The binder covered a mostly helical surface of Rof, a transcriptional antiterminator from Pseudomonas. Acidic side chains clustered at one end of this surface, a hydrophobic patch occupied the middle, and a strand and a loop lined the edges.

Target sequence: MTAYQPLNCDLHDYLEIACMHHYRLQVETIDGRTFAARALTTRTAASKEEFLLLHGDNGQFEVRLDQLLAISPLDVSARFGRIELAGAYCAIERAE

Starting minibinder, 75 residues: SAKKAARQRRVLYVIEDHLPLIKKKYKGKKLSLDEIKGLRMLLKFFKRYLVLAIRDGDDPNVIKRVELYVKIIEN

Structure prediction before any mutation:
Amino acid sequence: MTAYQPLNCDLHDYLEIACMHHYRLQVETIDGRTFAARALTTRTAASKEEFLLLHGDNGQFEVRLDQLLAISPLDVSARFGRIELAGAYCAIERAE
Amino acid sequence: SAKKAARQRRVLYVIEDHLPLIKKKYKGKKLSLDEIKGLRMLLKFFKRYLVLAIRDGDDPNVIKRVELYVKIIEN
């Protein structure tokens, strides 16, 4: 019933660019948390769920892509600003 | 469309930023572990771009350039 839906493919580009350049990101999650971490890579699980691997102050952790509200590169050389990622996720799971 | 234009701008930025690495691969030079990882990430990005760009009928000249880069990286 509450299945993961992939992030819109065009928005996925921003995550991949951030990973290729290892940007430090301000990350906003749909549950209201905000934190900074360095983008490492994206990973696709056998379930087809996709994750952003991040390096924070206490080591590496992952965020499932549908839990991201927005990312904002903090590096001065970044070619994009804040990108809102929420809204590309499955409407069924936005029942709140 | 605005989405096609934005997608093209992003792939062109990625090409510009990574062309030296693509050229190094093409010349058959020895690559560091970081460079190999960078090429792997770049390959993933380009393959995703091609799926969308071909589906949506984006600029065929850019598609053909990216197809060439994919072949270089996979080789």
């Amino acid at each position: 019933m509450t299945a993961y839906q992939p992030l819109n493919c065009d928005l996925h580009d921003y995550l991949e660019i951030a990973c290729m350049h290892h940007y430090r990101l301000q990350v906003e999650t749909i549950d209201g948390r905000t934190f900074a971490a360095r983008a490492l890579t994206t990973r696709t699980a056998a379930s087809k769920e996709e994750f952003l691997l991040l390096h924070g102050d206490n080591g590496q952790f992952e965020v499932r892509l549908d839990q991201l509200l927005a990312i904002s590169p903090l590096d001065v050389s970044a070619r994009f600003g804040r990108i809102e990622l929420a809204g590309a996720y499955c409407a069924i799971e936005r029942a709140e | 469309s605005a989405k096609k234009a934005a997608r093209q701008r992003r792939v062109l930025y990625v090409i510009e930023d990574h062309l030296p690495l693509i050229k190094k691969k093409y010349k058959g030079k020895k690559l560091s572990l970081d460079e190999i990882k960078g090429l792997r990430m770049l390959l993933k990005f380009f393959k995703r771009y091609l799926v969308l760009a071909i589906r949506d009928g984006d600029d065929p000249n850019v598609i053909k350039r990216v197809e060439l880069y994919v072949k270089i990286i996979e080789n």

All structures and effects on binding were computed, not measured. Each mutant was made from, and compared with, the best design so far, called the working design.

## Mutant 1: F45L

Following F45L, the complex was predicted to be less stable. Phe45, in binder helix 2, had rested against target Asp13, Glu16, Ile17 and Met20. The mutant could not be placed reliably, but leucine was probably a poor substitute for the broad aromatic ring.

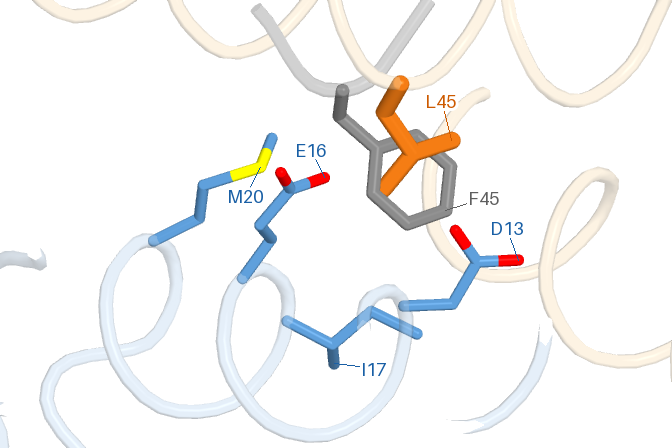
F45L beside target Asp13, Glu16, Ile17 and Met20, with the old side chain gray, the new one orange and target residues blue. In every panel, a dashed line is a polar contact in that particular model; a bond that most other predictions lack is treated as absent in the text.

## Mutant 2: R7K and Y13R

R7K with Y13R was computed to be unfavorable for binding. In binder helix 1, Arg7 had formed a salt bridge with target Asp10, and Tyr13 had lain against target Arg79. Lysine's shorter reach or repulsion between arginines could have been responsible, but the edits were not separated and the modelled arrangement was uncertain.

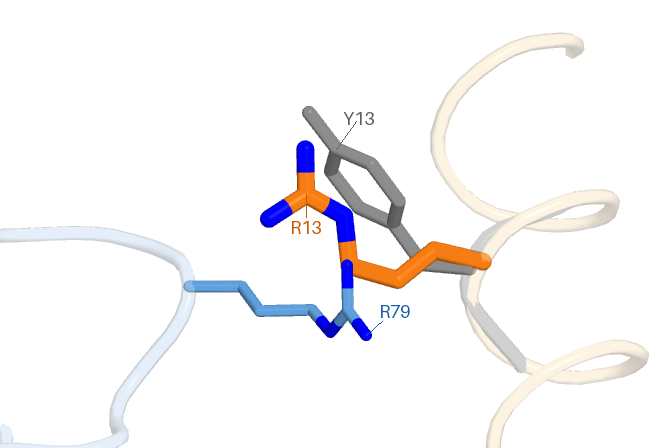
Y13R near target Arg79, with the mutant laid onto the earlier design's pose.

## Mutant 3: L52F

When L52F was introduced, predicted binding held steady. Both side chains reached from binder helix 2 to target Cys9, so the ring found no new partner. Elsewhere, binder Leu42 lost contact with target Met20. The edit was not kept.

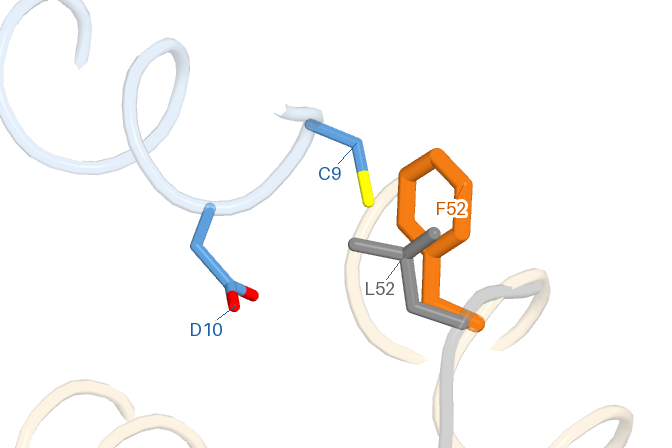
L52F beside target Cys9 and Asp10.

## Mutant 4: D17Q

For this binder, D17Q was predicted to hinder binding. Asp17, in binder helix 1, had hydrogen-bonded to target His21 and paired with target Arg79. Neutral glutamine could not supply that salt bridge, a plausible cause, although no dependable model of the complex emerged.

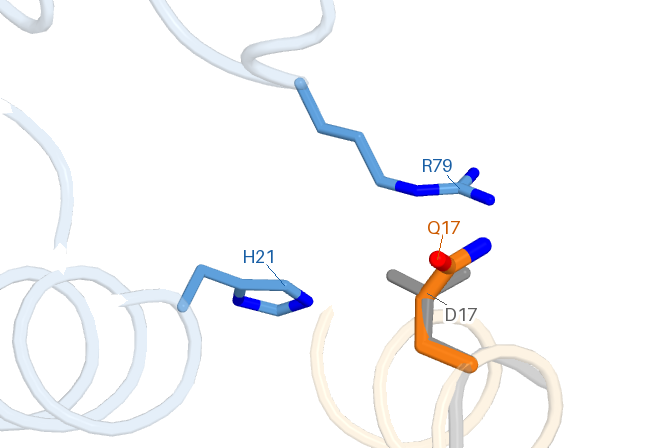
D17Q near target His21 and Arg79, with the mutant superimposed on the earlier design's pose.

## Mutant 5: L52I

Given L52I, the mutant was expected to roughly equal the working design in binding. Isoleucine preserved the contact with target Cys9, suggesting that hydrophobic shape mattered little here. The starting sequence remained the working design.

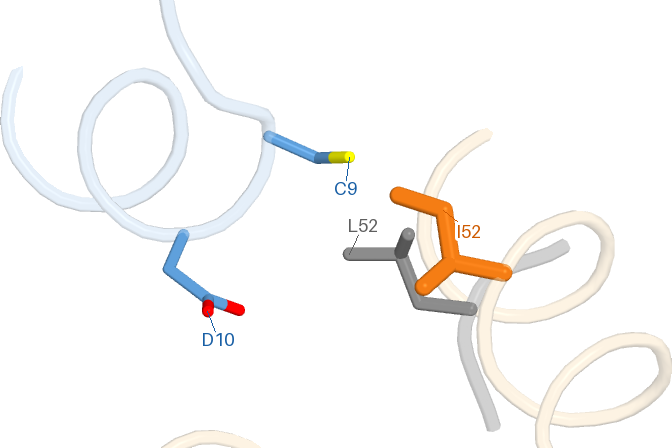
L52I beside target Cys9 and Asp10.

## Mutant 6: E16D and F45N

Following E16D and F45N, the computed complex was less stable, and its geometry was uncertain. Binder Glu16 had formed a salt bridge with target Arg79, while binder Phe45 had covered the hydrophobic patch. Shortening the acid, putting a small polar amide against that patch, or both may have been costly.

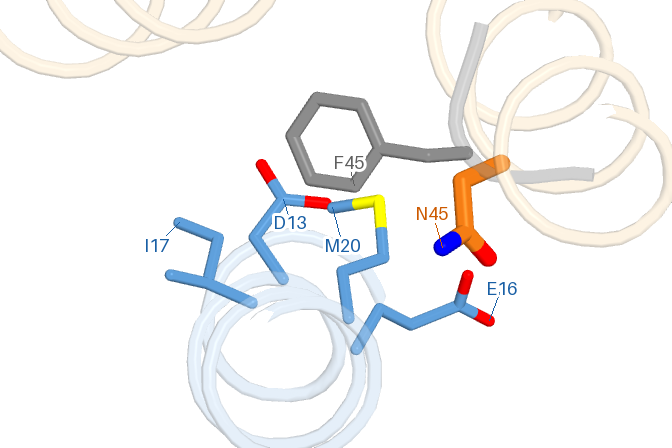
F45N near target Asp13, Glu16, Ile17 and Met20, with the mutant laid onto the earlier design's pose.

## Mutant 7: L52R

L52R was predicted to be highly favorable for binding. Leucine had contacted only target Cys9. Arginine kept that contact, hydrogen-bonded to the same residue's backbone and formed salt bridges with target Asp10 and Asp13. Binder Lys3 also gained packing and a salt bridge with target Asp10.

Since phenylalanine and isoleucine had changed little, the benefit probably came from bringing a positively charged hydrogen-bond donor to the acidic cluster. This mutant became the working design.

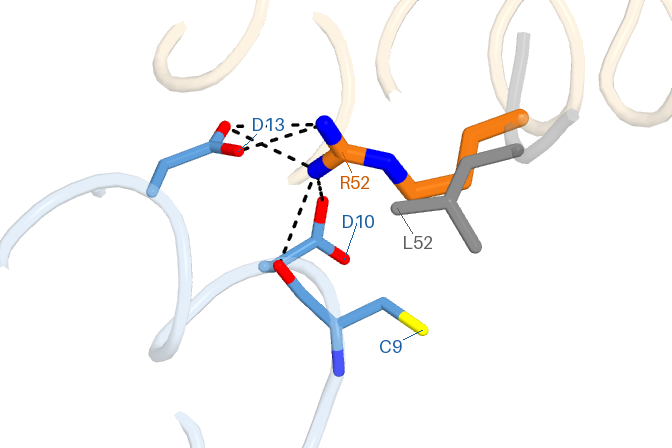
L52R beside target Cys9, Asp10 and Asp13.

## Mutant 8: K3H

When K3H entered the working design, modelled binding stayed about level. Binder Lys3's salt bridge with target Asp10 disappeared, and histidine only grazed target Asp10 and Glu93. Binder Met41 also lost contact with target Thr41. These interactions seemed dispensable, and the edit was not adopted.

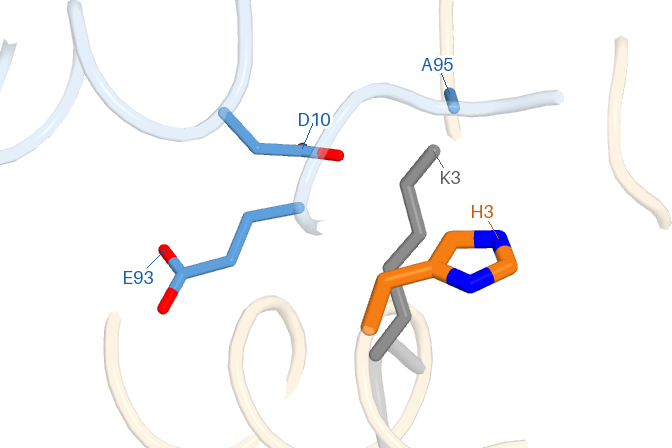
K3H with target Asp10, Glu93 and Ala95.

## Mutant 9: F45R

F45R was predicted to hinder binding severely, and the mutant had no well-defined placement. Although binder Phe45 had bordered acidic residues, it had also covered target Ile17 and Met20. Burying a charge against those nonpolar side chains probably cost more than any nearby attraction repaid.

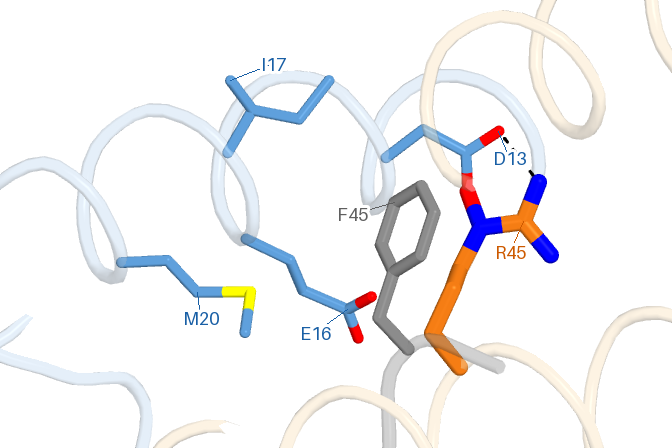
F45R with target Asp13, Glu16, Ile17 and Met20.

## Mutant 10: K44Q and F45M

Given K44Q and F45M, binding was expected to fall far short of the working design's. Binder Lys44 had hydrogen-bonded to target Thr42, whereas glutamine merely brushed target Glu16. Methionine retained the ring's contacts with target Asp13 and Ile17 but not Glu16 or Met20. Binder Arg48 also lost its hydrogen bond to target His12. Either edit, or both, could have caused the decline.

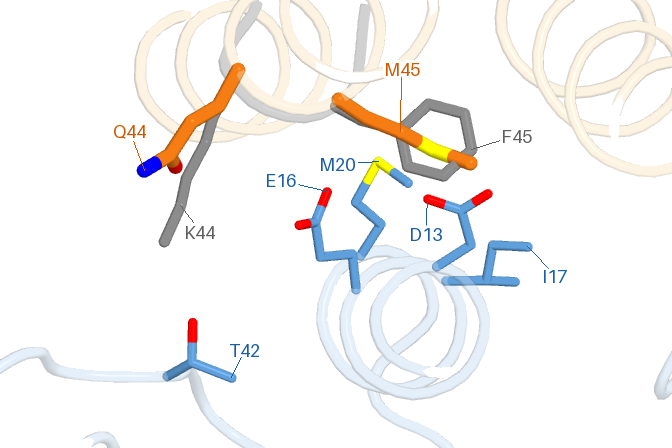
F45M and K44Q with target Asp13, Glu16, Ile17, Met20 and Thr42.

## Mutant 11: R48D

Following R48D, the complex was predicted to be much less stable. Arg48, in binder helix 2, had packed against target His12 and Glu16, hydrogen-bonding to the former and forming a salt bridge with the latter. The mutant's position was unresolved, but aspartate presumably sacrificed those interactions and repelled the acidic surface.

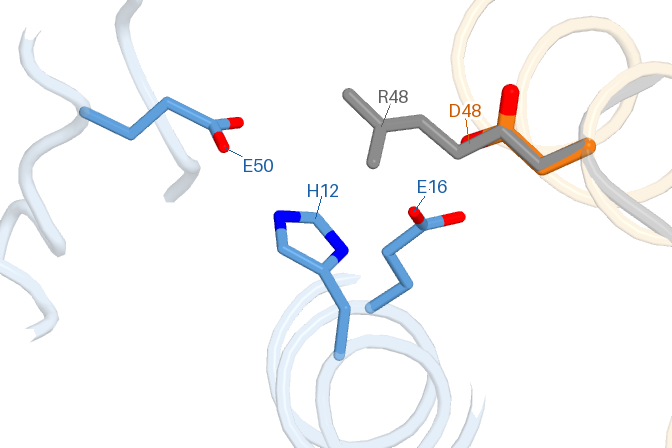
R48D near target His12, Glu16 and Glu50, with the mutant overlaid on the earlier design's pose.

## Mutant 12: R10W and V14A

R10W with V14A was computed to be strongly unfavorable, yielding no trustworthy bound arrangement. Binder Arg10 had stretched across target Asp10, Asp13, Tyr14 and Ile17, pairing with the aspartates and hydrogen-bonding to Tyr14 and the Asp10 backbone. Binder Val14 had touched target Ile17 and Met20. Tryptophan lacked the charge and alanine the bulk, but their separate costs remained unknown.

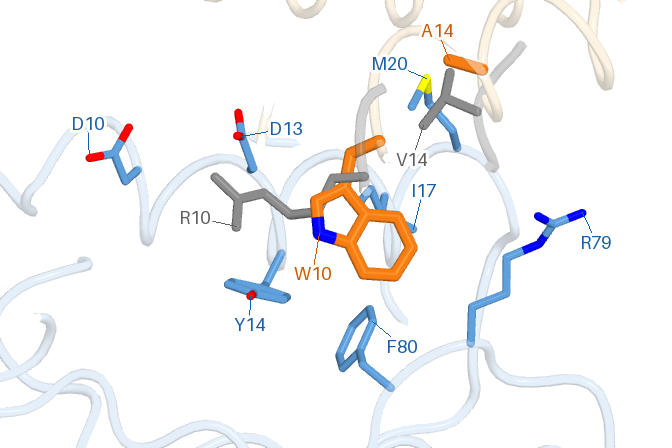
R10W and V14A with target Asp10, Asp13, Tyr14, Ile17, Met20, Arg79 and Phe80.

## Mutant 13: Y13W

When Y13W was introduced, predicted binding improved. Binder Tyr13 had contacted only target Arg79, whereas tryptophan also reached target Phe80. The larger ring probably covered this loop more fully, outweighing the loss of binder Arg48's hydrogen bond to target His12. Y13W joined L52R in the working design.

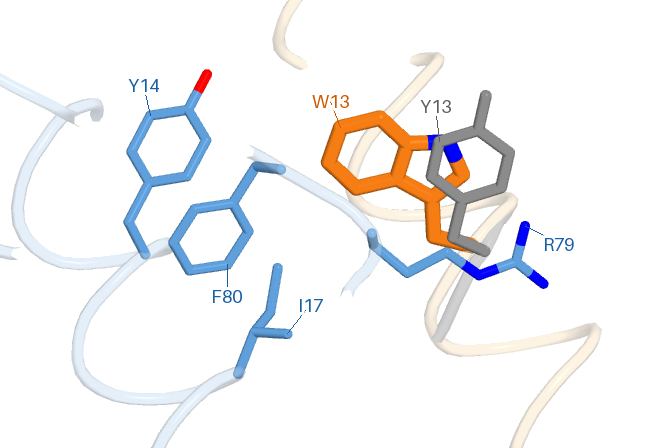
Y13W with target Tyr14, Ile17, Arg79 and Phe80.

## Mutant 14: K3R

For this binder, K3R was essentially neutral in its predicted effect. Binder Lys3 by now made only glancing contact with target Asp10, and arginine restored packing and a salt bridge. The added contacts did not explain the flat outcome, which nevertheless agreed with the tolerance of histidine here. Lysine was retained.

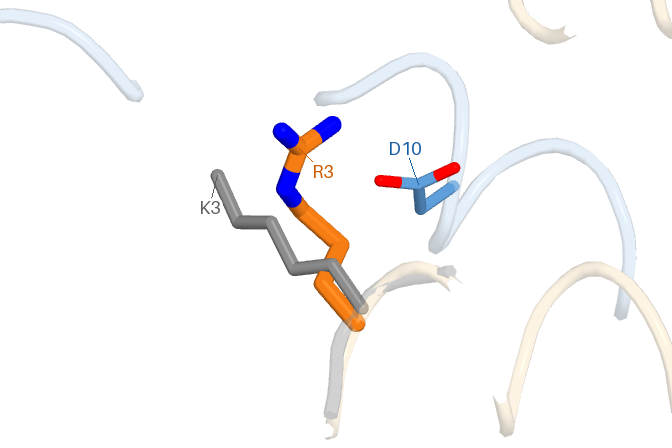
K3R beside target Asp10.

## Mutant 15: R7H

Given R7H, the mutant was expected to bind far more weakly than the working design. Binder Arg7's salt bridge with target Asp10 gave way to a marginal contact with target Asp13. Histidine, shorter and mostly uncharged, apparently could not engage the acidic cluster. Arginine stayed.

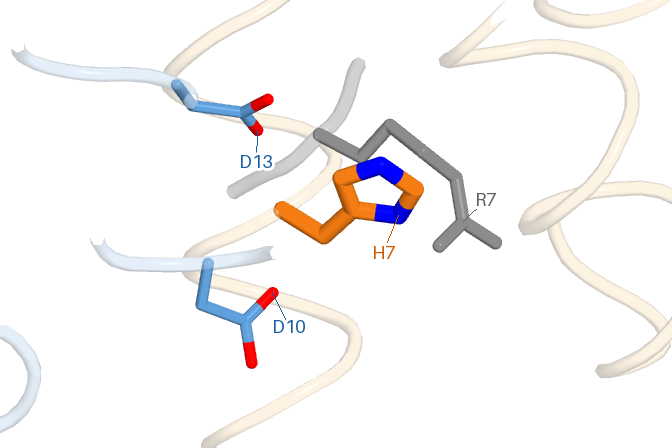
R7H near target Asp10 and Asp13.

## Mutant 16: D34E and G38L

Following D34E and G38L, the modelled complex was more stable. Neither position in binder helix 2 had contacted the target consistently. Leucine now settled against target Met20, while glutamate just skimmed target His22. Extra hydrophobic packing was a plausible explanation, but neither edit was tested alone. Both were carried forward.

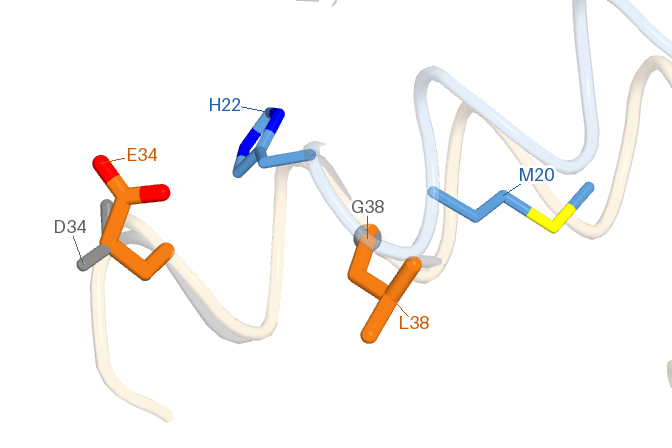
G38L and D34E near target Met20 and His22, with the old binder laid onto the new pose.

## What the target favored

The best design combined L52R, Y13W, D34E and G38L. It was predicted to bind far better than the start, through a confidently modelled interface.

Final sequence: SAKKAARQRRVLWVIEDHLPLIKKKYKGKKLSLEEIKLLRMLLKFFKRYLVRAIRDGDDPNVIKRVELYVKIIEN

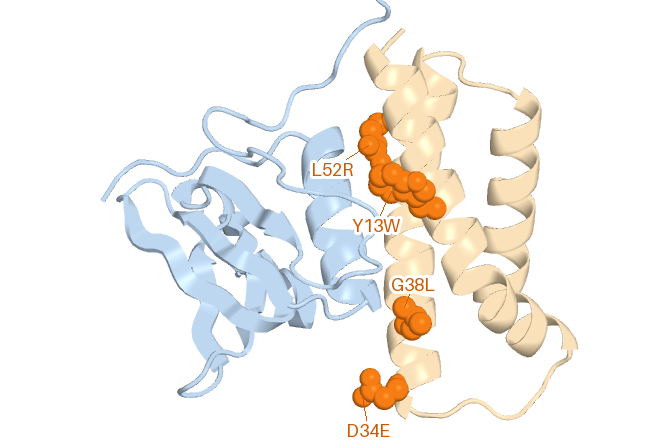
The final complex, with the target pale blue, the binder pale orange and side chains that differ from the start as orange spheres.

The predictions favored arginines at binder positions 7, 48 and 52, facing the acidic cluster of target Asp10, Asp13 and Glu16. Binder Arg10 belonged to the same network, though it was never edited alone, while position 3 mattered little. Over target Ile17 and Met20, they favored binder Phe45, surrounded by nonpolar Val14, Leu38, Met41 and Leu42. At the target's Arg79 and Phe80 loop, they favored tryptophan at binder position 13 and an acid at position 17.

The changes to avoid, according to these predictions, were replacing binder Phe45 with a smaller, polar or charged residue, removing or reversing the charge of the interface arginines, and neutralizing binder Asp17.